The target is a VapC ribonuclease from Actinomycetota, a member of a family of toxins found in bacterial toxin-antitoxin systems. The site considered here combines helical surface with neighbouring strands and loops, including segments near both ends of the chain.

The target sequence is: MNDYVIDASALVLALAGKTKAADRLRARLPGMRRHAPHLIDAEVGNVLRRHELAGLISTREAETAVRVASLLIDDRYPHVGILARRAWTLRHAMTFYDALYVALASNLDIPLLTGDARLSRAPGLICQAELV

The binder is a nanobody (VHH), with the starting sequence: QVQLVETGGGLVQPGGSLRLSCTASGFTFSRRGMNWVRQAPGKGLEWLSGINGNGSTTYYADSVKGRFTISRDNAKNTLYLQMNSLQPDDTAVYFCAKKKRPTLDNELTRENYIWGQGTQVTVSS

Modelled complex:
């Protein structure tokens, strides 16, 4: 069993991606336990909304992806308190949203799974990152 | 099953040095952070140091900062603790430790951590 913090970029790739990278990621999901701040649900919903409005996915695909997204997160974490304080310390290196995922991965002592190459290479990253 | 085996303990004089090793198996070593803890006679567990999975970030308790160095060799599934300037108060059983599962609860308990049988370090005055 491989534990990861997963961010919205990686989760959307799994839900709606049509590339070989998306297919490889989906094949990994059964052996994975996925962790995220509660923020993940809002971020994924917003990205899926934008994809539907841009015509990149159908209304049916978007509705299905929203429902499935909630089932793909095994553990959710409140992002007030400890995580917010740790994320705040990273504010000069990354956005606060990214910092919540990085702080969670660091505090859980597990890697971050991300589709964002810039985040995966961020200087001073306090967790391991894996680019999908 | 997870196994952690500590070696390298022994008897040293005050001011001396010792290097501990911990060989790990039963999990993906490079994906998990590792820790050193100790238990002095008649006392509770004391956390000493931690290191993240790829070794890029290390942490130390104030009591050992500057004297102890944690490191890891992921190709050998081995964790190390270099201990310098040892004093009688460093006499303890030393354990390497791993969280059983990802959690924000860092309390040093058997519910939260797996560790080996430990290795005895004795600093004679």
């Amino acid at each position: 069993m491989n534990d990861y913090v997963i961010d919205a970029s990686a989760l959307v790739l799994a839900l709606a991606g049509k590339t070989k990278a998306a297919d490889r990621l989906r094949a990994r999901l059964p052996g994975m336990r996925r962790h995220a701040p509660h923020l993940i649900d809002a971020e994924v919903g917003n990205v899926l909304r934008r994809h539907e409005l841009a015509g990149l996915i159908s209304t049916r695909e978007a509705e299905t992806a929203v429902r499935v997204a909630s089932l793909l997160i095994d553990d959710r974490y409140p992002h007030v308190g400890i995580l917010a304080r740790r994320a705040w310390t990273l504010r000069h290196a990354m956005t606060f949203y990214d910092a919540l995922y990085v702080a969670l991965a660091s505090n859980l002592d597990i890697p971050l799974l991300t589709g964002d190459a810039r985040l995966s290479r961020a200087p001073g990253l306090i967790c391991q990152a894996e680019l999908v | 099953q997870v196994q952690l085996v500590e070696t390298g303990g022994g008897l040293v004089q005050p001011g001396g040095s010792l290097r501990l090793s911990c060989t790990a198996s039963g999990f993906t070593f490079s994906r998990r952070g590792m820790n050193w803890v100790r238990q002095a006679p008649g006392k509770g567990l004391e956390w000493l140091s931690g290191i993240n999975g790829n070794g890029s970030t290390t942490y130390y308790a104030d009591s050992v900062k500057g004297r102890f160095t944690i490191s890891r060799d992921n190709a050998k599934n081995t964790l190390y603790l270099q201990m310098n300037s040892l004093q009688p108060d460093d006499t303890a059983v030393y354990f390497c430790a791993k969280k059983k599962r990802p959690t924000l609860d860092n309390e040093l308990t058997r519910e939260n951590y797996i560790w080996g049988q430990g290795t005895q370090v004795t600093v004679s005055s």

All structures and effects on binding described here are computational predictions, and none has been measured. Residues are numbered sequentially along each chain, not by an antibody scheme. Each variant is made from, and compared with, the best design so far, called the template.

The first substitution, L104N, alters a CDR3 leucine that rests against the target's Tyr77, Asn107 and Leu108. The modelled interface deteriorates, and the nanobody can no longer be placed reliably. Asparagine is similar in size but polar, so it probably suits this largely hydrophobic patch poorly.

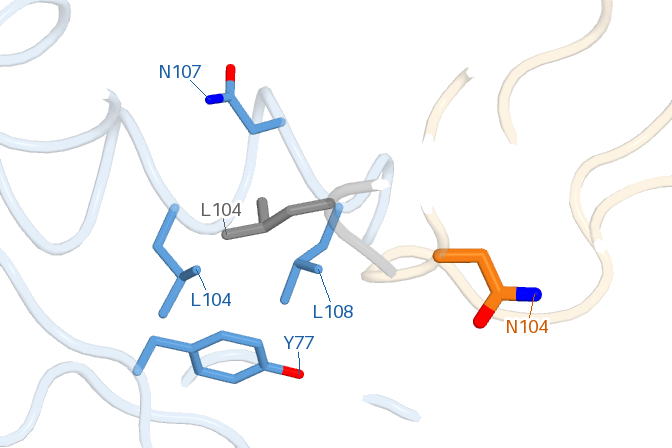
L104N is overlaid on the template's pose, with the old side chain gray, the new one orange, and target Tyr77, Leu104, Asn107 and Leu108 blue. Throughout, dashed lines are the polar contacts of just the one model drawn; the description keeps to bonds found in a majority of the models.

Nearby in CDR3, N106R replaces an asparagine with no consistent target contact. Predicted binding is about the same. The arginine forms a hydrogen bond to target Asn107 but approaches the positive Arg86, and these effects may cancel. The template is kept.

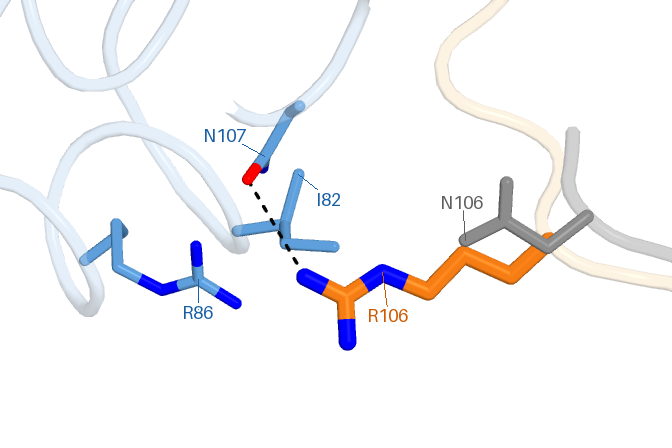
N106R is shown with target Ile82, Arg86 and Asn107.

In CDR2, N54R changes a residue that lies against target Gln128. The substitution is expected to hurt. No dependable pose emerges, so the contacts offer no explanation, although a long, charged side chain may be difficult to accommodate here.

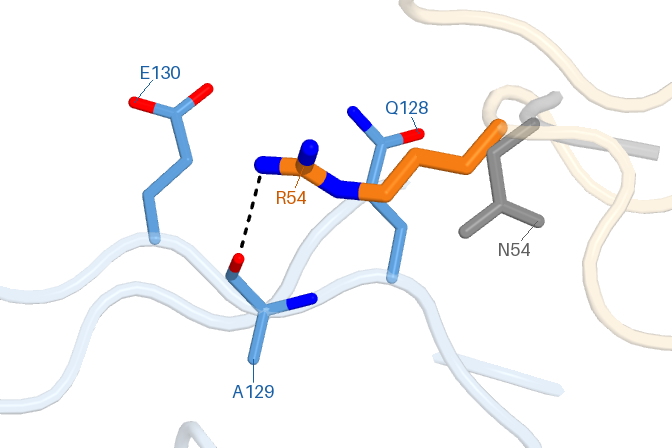
N54R is shown beside target Gln128, Ala129 and Glu130.

R31N shortens a CDR1 residue that packs against and hydrogen-bonds to target Tyr4, forms a salt bridge with Glu130 and sits close to Arg28. The modelled interface improves, and this variant becomes the template. Asn31 retains the bond to Tyr4 and meets target Pro111. Elsewhere, binder Thr28 bonds to Asn2, Gly33 pairs its backbone with that of Asp109, and Leu104 reaches Leu83. Relief of repulsion from Arg28, together with closer seating, plausibly outweighs the lost salt bridge.

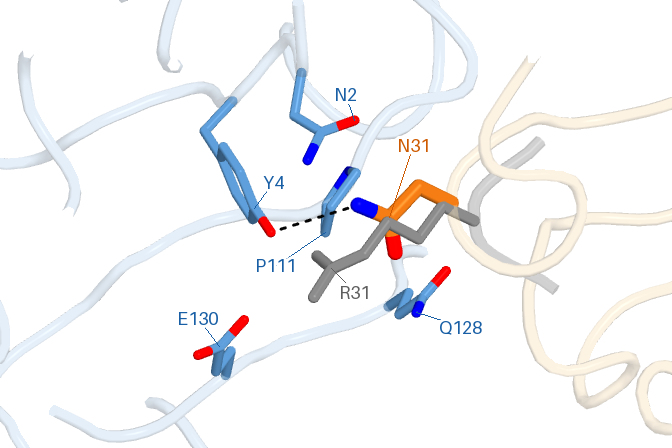
R31N is shown among target Asn2, Tyr4, Pro111, Gln128 and Glu130.

P102M replaces the CDR3 proline nestled among the target's Asp3, His35, Leu108 and Ile110. The modelled interface deteriorates sharply, leaving the pose uncertain. Methionine is also nonpolar, which suggests that proline contributes through its compact shape or its restraint of the loop backbone.

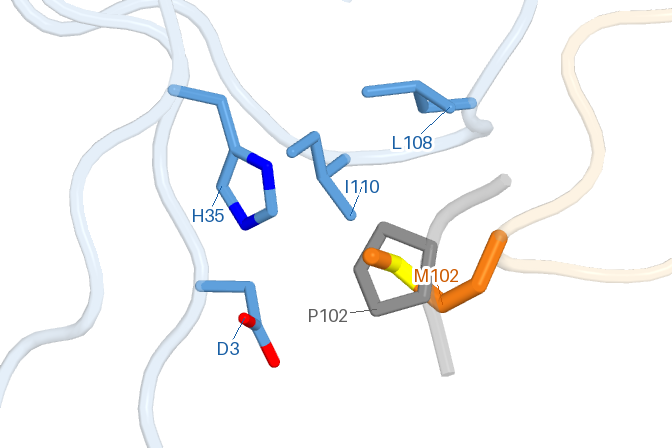
P102M is shown with target Asp3, His35, Leu108 and Ile110.

N106R is next made in the template carrying R31N, where Asn106 only grazes target Asn107. The modelled interface is essentially unchanged, and the substitution is not retained. Arg106 lies near the like charge of target Arg86 and makes no steady favourable contact.

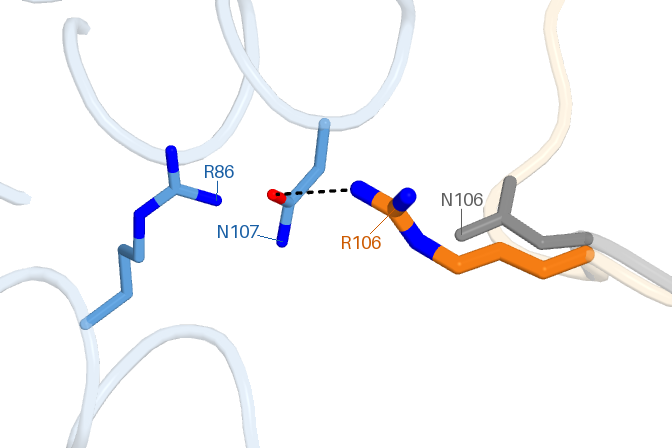
N106R is shown beside target Arg86 and Asn107.

R32W places an aromatic ring in CDR1, where arginine makes only marginal contact with target Asp3, Asp109 and Ile110. It is expected neither to help nor to hurt, so Arg32 stays. The tryptophan lies against Ile110, and binder Thr57 and Tyr59 gain contacts, while Ser30, Asn31 and Leu104 lose theirs with Gln128, Pro111 and Leu83, respectively. Contact seems to be redistributed without net benefit.

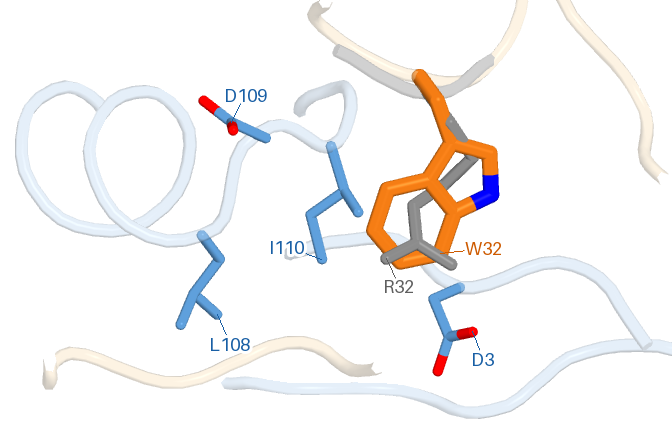
R32W is shown with target Asp3, Leu108, Asp109 and Ile110.

T57S removes a methyl group from a CDR2 residue that brushes target Ile126. Predicted binding holds level, and the template stands. Serine settles against Ile126 and binder Tyr59 bonds to that residue's backbone, but these adjustments apparently add little.

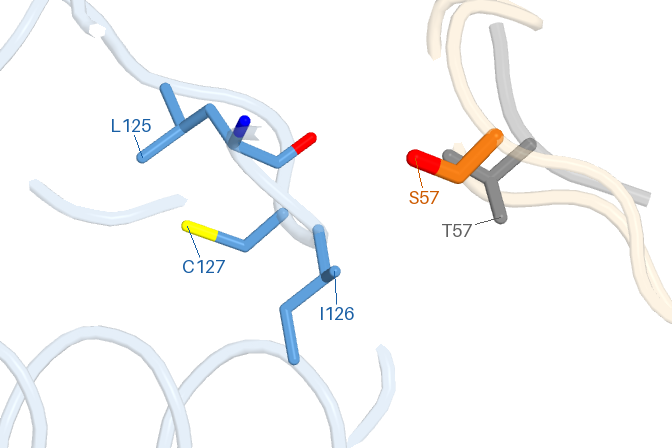
T57S is shown next to target Leu125, Ile126 and Cys127.

G53A adds a methyl group to a CDR2 glycine in faint contact with target Gln128. Here the modelled interface deteriorates. Alanine engages Gln128 no more closely, while binder Ser30 loses its bond to that residue and Asn31 parts from Tyr4 and Pro111. Even a small side chain may disturb the seating of the adjacent CDR1.

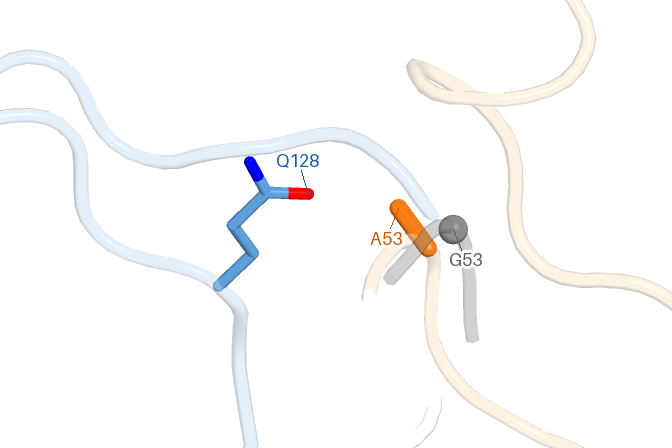
G53A is shown beside target Gln128.

L104S alters the CDR3 leucine, which now contacts target Leu83 as well as Tyr77, Asn107 and Leu108. This is expected to hurt greatly, and the complex has no well-defined arrangement. Together with L104N, the result suggests that this helical surface needs a substantial nonpolar partner.

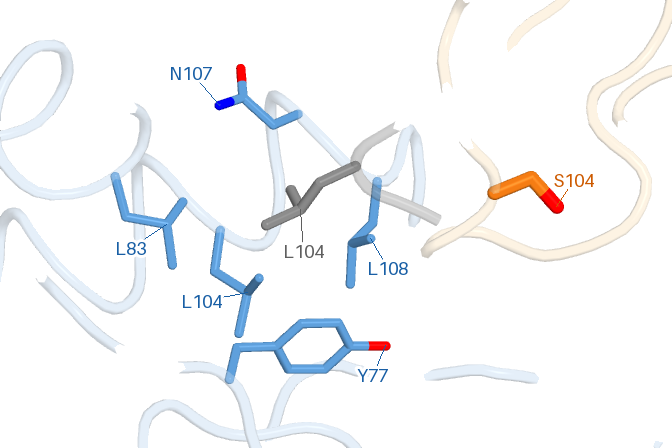
L104S is overlaid on the template's pose, with target Tyr77, Leu83, Leu104, Asn107 and Leu108.

In CDR2, N52L replaces an asparagine that scarcely reaches target Cys127 and Gln128. The modelled interface improves markedly, and the substitution joins R31N in the template. Leu52 packs against Ile126 and Cys127. The backbone of binder Gly53 now bonds to Gln128, and Asn106 to the backbone of target Asn107, while Gly33 still bonds to Asp109, though no longer backbone to backbone. Leucine probably covers a nonpolar surface that the amide matched poorly.

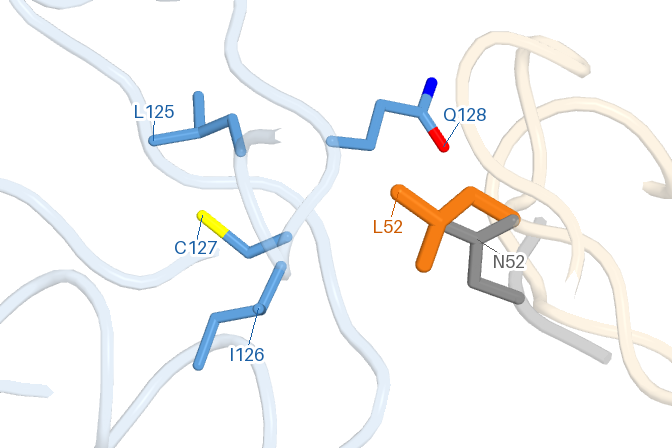
N52L is shown against target Leu125, Ile126, Cys127 and Gln128.

L52F enlarges the same side chain where it meets target Ile126 and Cys127. A large deterioration of the modelled interface follows. Phenylalanine keeps those contacts and adds Gln128, and binder Thr28 and Arg32 gain packing. However, Ser30 and Gly33 lose their backbone hydrogen bonds, and Asn31 leaves target Pro111. The rigid ring seems too bulky to fit without displacing CDR1.

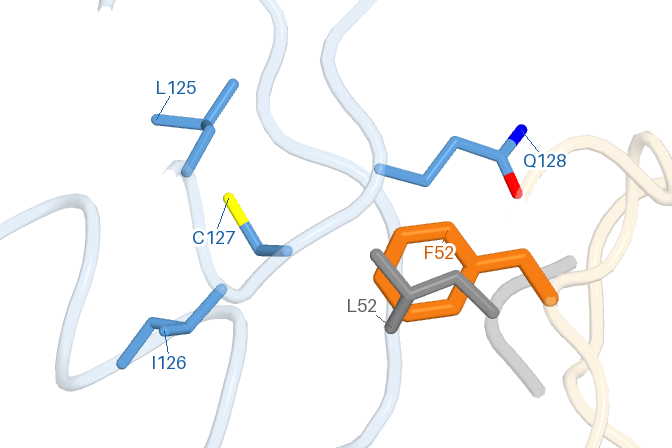
L52F is shown with target Leu125, Ile126, Cys127 and Gln128.

N31Y replaces the CDR1 asparagine that bonds to target Tyr4 and rests on Pro111. The change is expected to hurt. Tyrosine preserves the hydrogen bond and packs against Asn2 and Tyr4, but gives up Pro111. Arginine also lacks that contact, so a compact polar residue appears to fit better than either larger one.

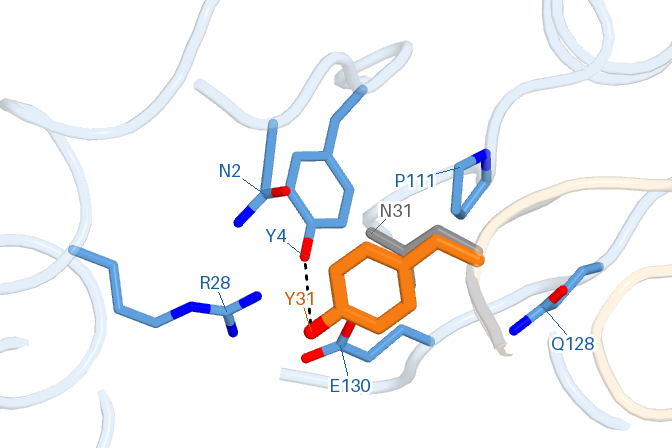
N31Y is shown among target Asn2, Tyr4, Arg28, Pro111, Gln128 and Glu130.

G53L introduces a branched side chain at the glycine whose backbone now bonds to target Gln128. The modelled interface deteriorates severely, with no reliable placement of the binder. Since alanine is also unfavourable, this position probably lacks room for a side chain or requires a backbone conformation that glycine adopts most easily.

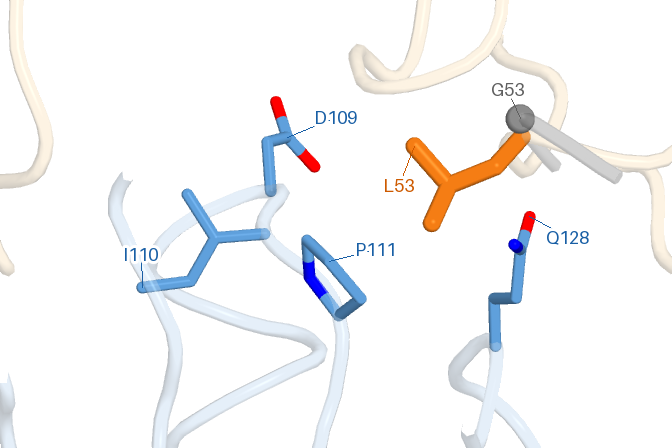
G53L is shown with target Asp109, Ile110, Pro111 and Gln128.

P102K puts a positive charge where the CDR3 proline contacts target Asp3, His35, Leu108 and Ile110. It is expected to hurt binding. Lysine forms a salt bridge with Asp3 and still touches Ile110, but abandons His35 and Leu108. Binder Leu104 shifts its contacts, and Asn31 and Asn106 lose hydrogen bonds. The charge pair apparently cannot make up for proline's fit.

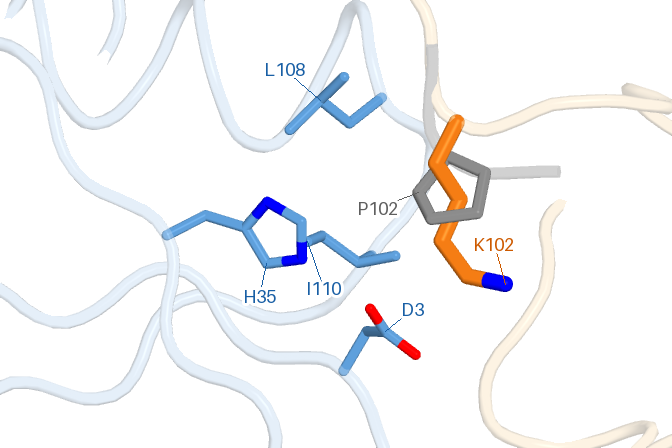
P102K is shown among target Asp3, His35, Leu108 and Ile110.

P102Y exchanges the same proline, in the same surroundings, for an aromatic residue. The modelled interface deteriorates greatly. Tyrosine bonds to target Asp3 and lies against Arg33 and His35, but loses Leu108 and Ile110. Although binder Arg101 and Leu104 gain polar contacts, Thr28, Asn31 and Asn106 lose hydrogen bonds. Methionine, lysine and tyrosine differ widely in chemistry, so their shared drawback is probably greater size or a less constrained backbone.

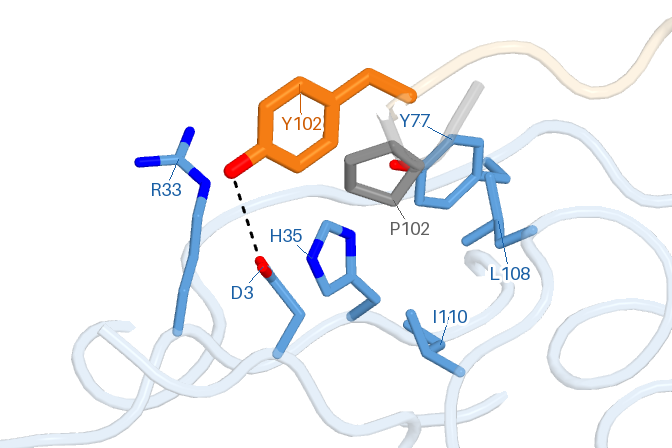
P102Y is shown with target Asp3, Arg33, His35, Tyr77, Leu108 and Ile110.

In CDR1, S30L changes a serine that bonds to target Gln128 through its backbone. This substitution is expected to hurt. The bond persists, so the contacts do not account for the result; the leucine may simply be left exposed to solvent.

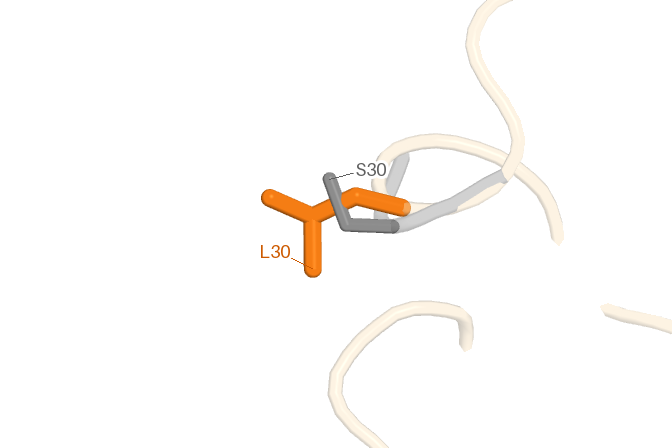
S30L is shown with no target residue near enough to be drawn.

N106R is now made in the R31N/N52L template, where Asn106 bonds to the backbone of target Asn107. The modelled interface improves, and the substitution is kept. Arginine trades that bond for packing against Arg86 and Asn107, while binder Leu104 gains a backbone bond to Asn107 and loses contact with Leu108. This packing by arginine, absent in the earlier templates, may outweigh the repulsion from Arg86.

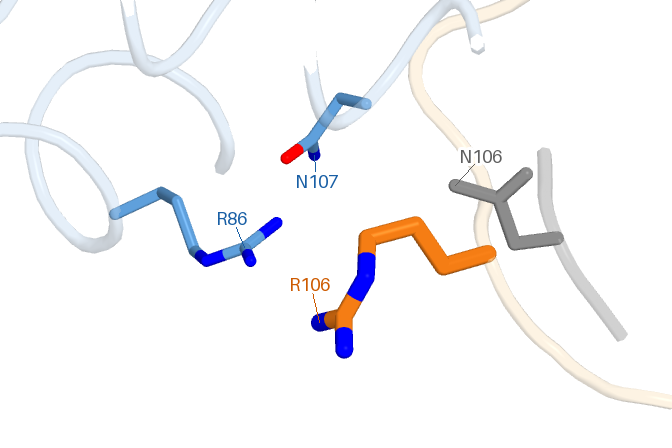
N106R is shown with target Arg86 and Asn107.

The best design overall is R31N/N52L/N106R, whose interface is confidently modelled and is predicted to be far better than that of the starting nanobody. Its sequence is: QVQLVETGGGLVQPGGSLRLSCTASGFTFSNRGMNWVRQAPGKGLEWLSGILGNGSTTYYADSVKGRFTISRDNAKNTLYLQMNSLQPDDTAVYFCAKKKRPTLDRELTRENYIWGQGTQVTVSS

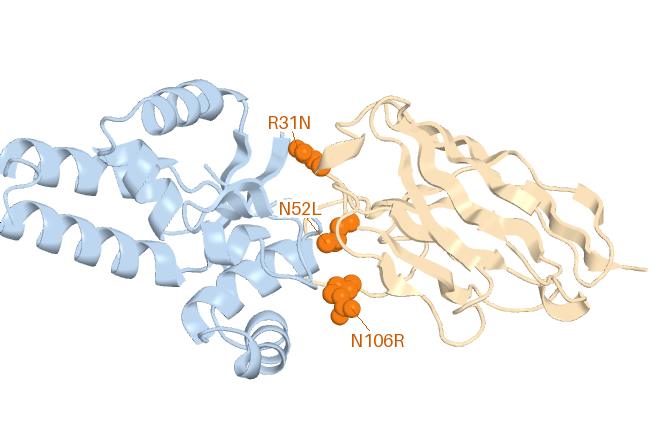
The final complex is shown with the target pale blue, the binder pale orange and the side chains that differ from the start as orange spheres.

Against this target, the predictions favour closely fitted nonpolar side chains within a network of hydrogen bonds. On the binder, they call for leucine at position 52 against target Ile126 and Cys127, proline at 102 against His35 and Leu108, and leucine at 104 against Tyr77 and Ile82. A compact asparagine at 31 suits target Tyr4 and Pro111. Ser30, Gly53 and Asn54 are best retained, with their backbones bonded to target Gln128, while binder Arg32, Gly33 and Lys99 engage Asp109 and Asn107. Arginine at 106 is favoured only in the template containing Leu52, and positions 32 and 57 tolerate the substitutions examined.

The predictions disfavour small polar residues at binder position 104, an aromatic ring at 52, a side chain at 53, larger residues at 30, 31 and 54, and replacement of Pro102. An added salt bridge or broader local packing is not expected to help when it costs the hydrogen bonds of neighbouring loops.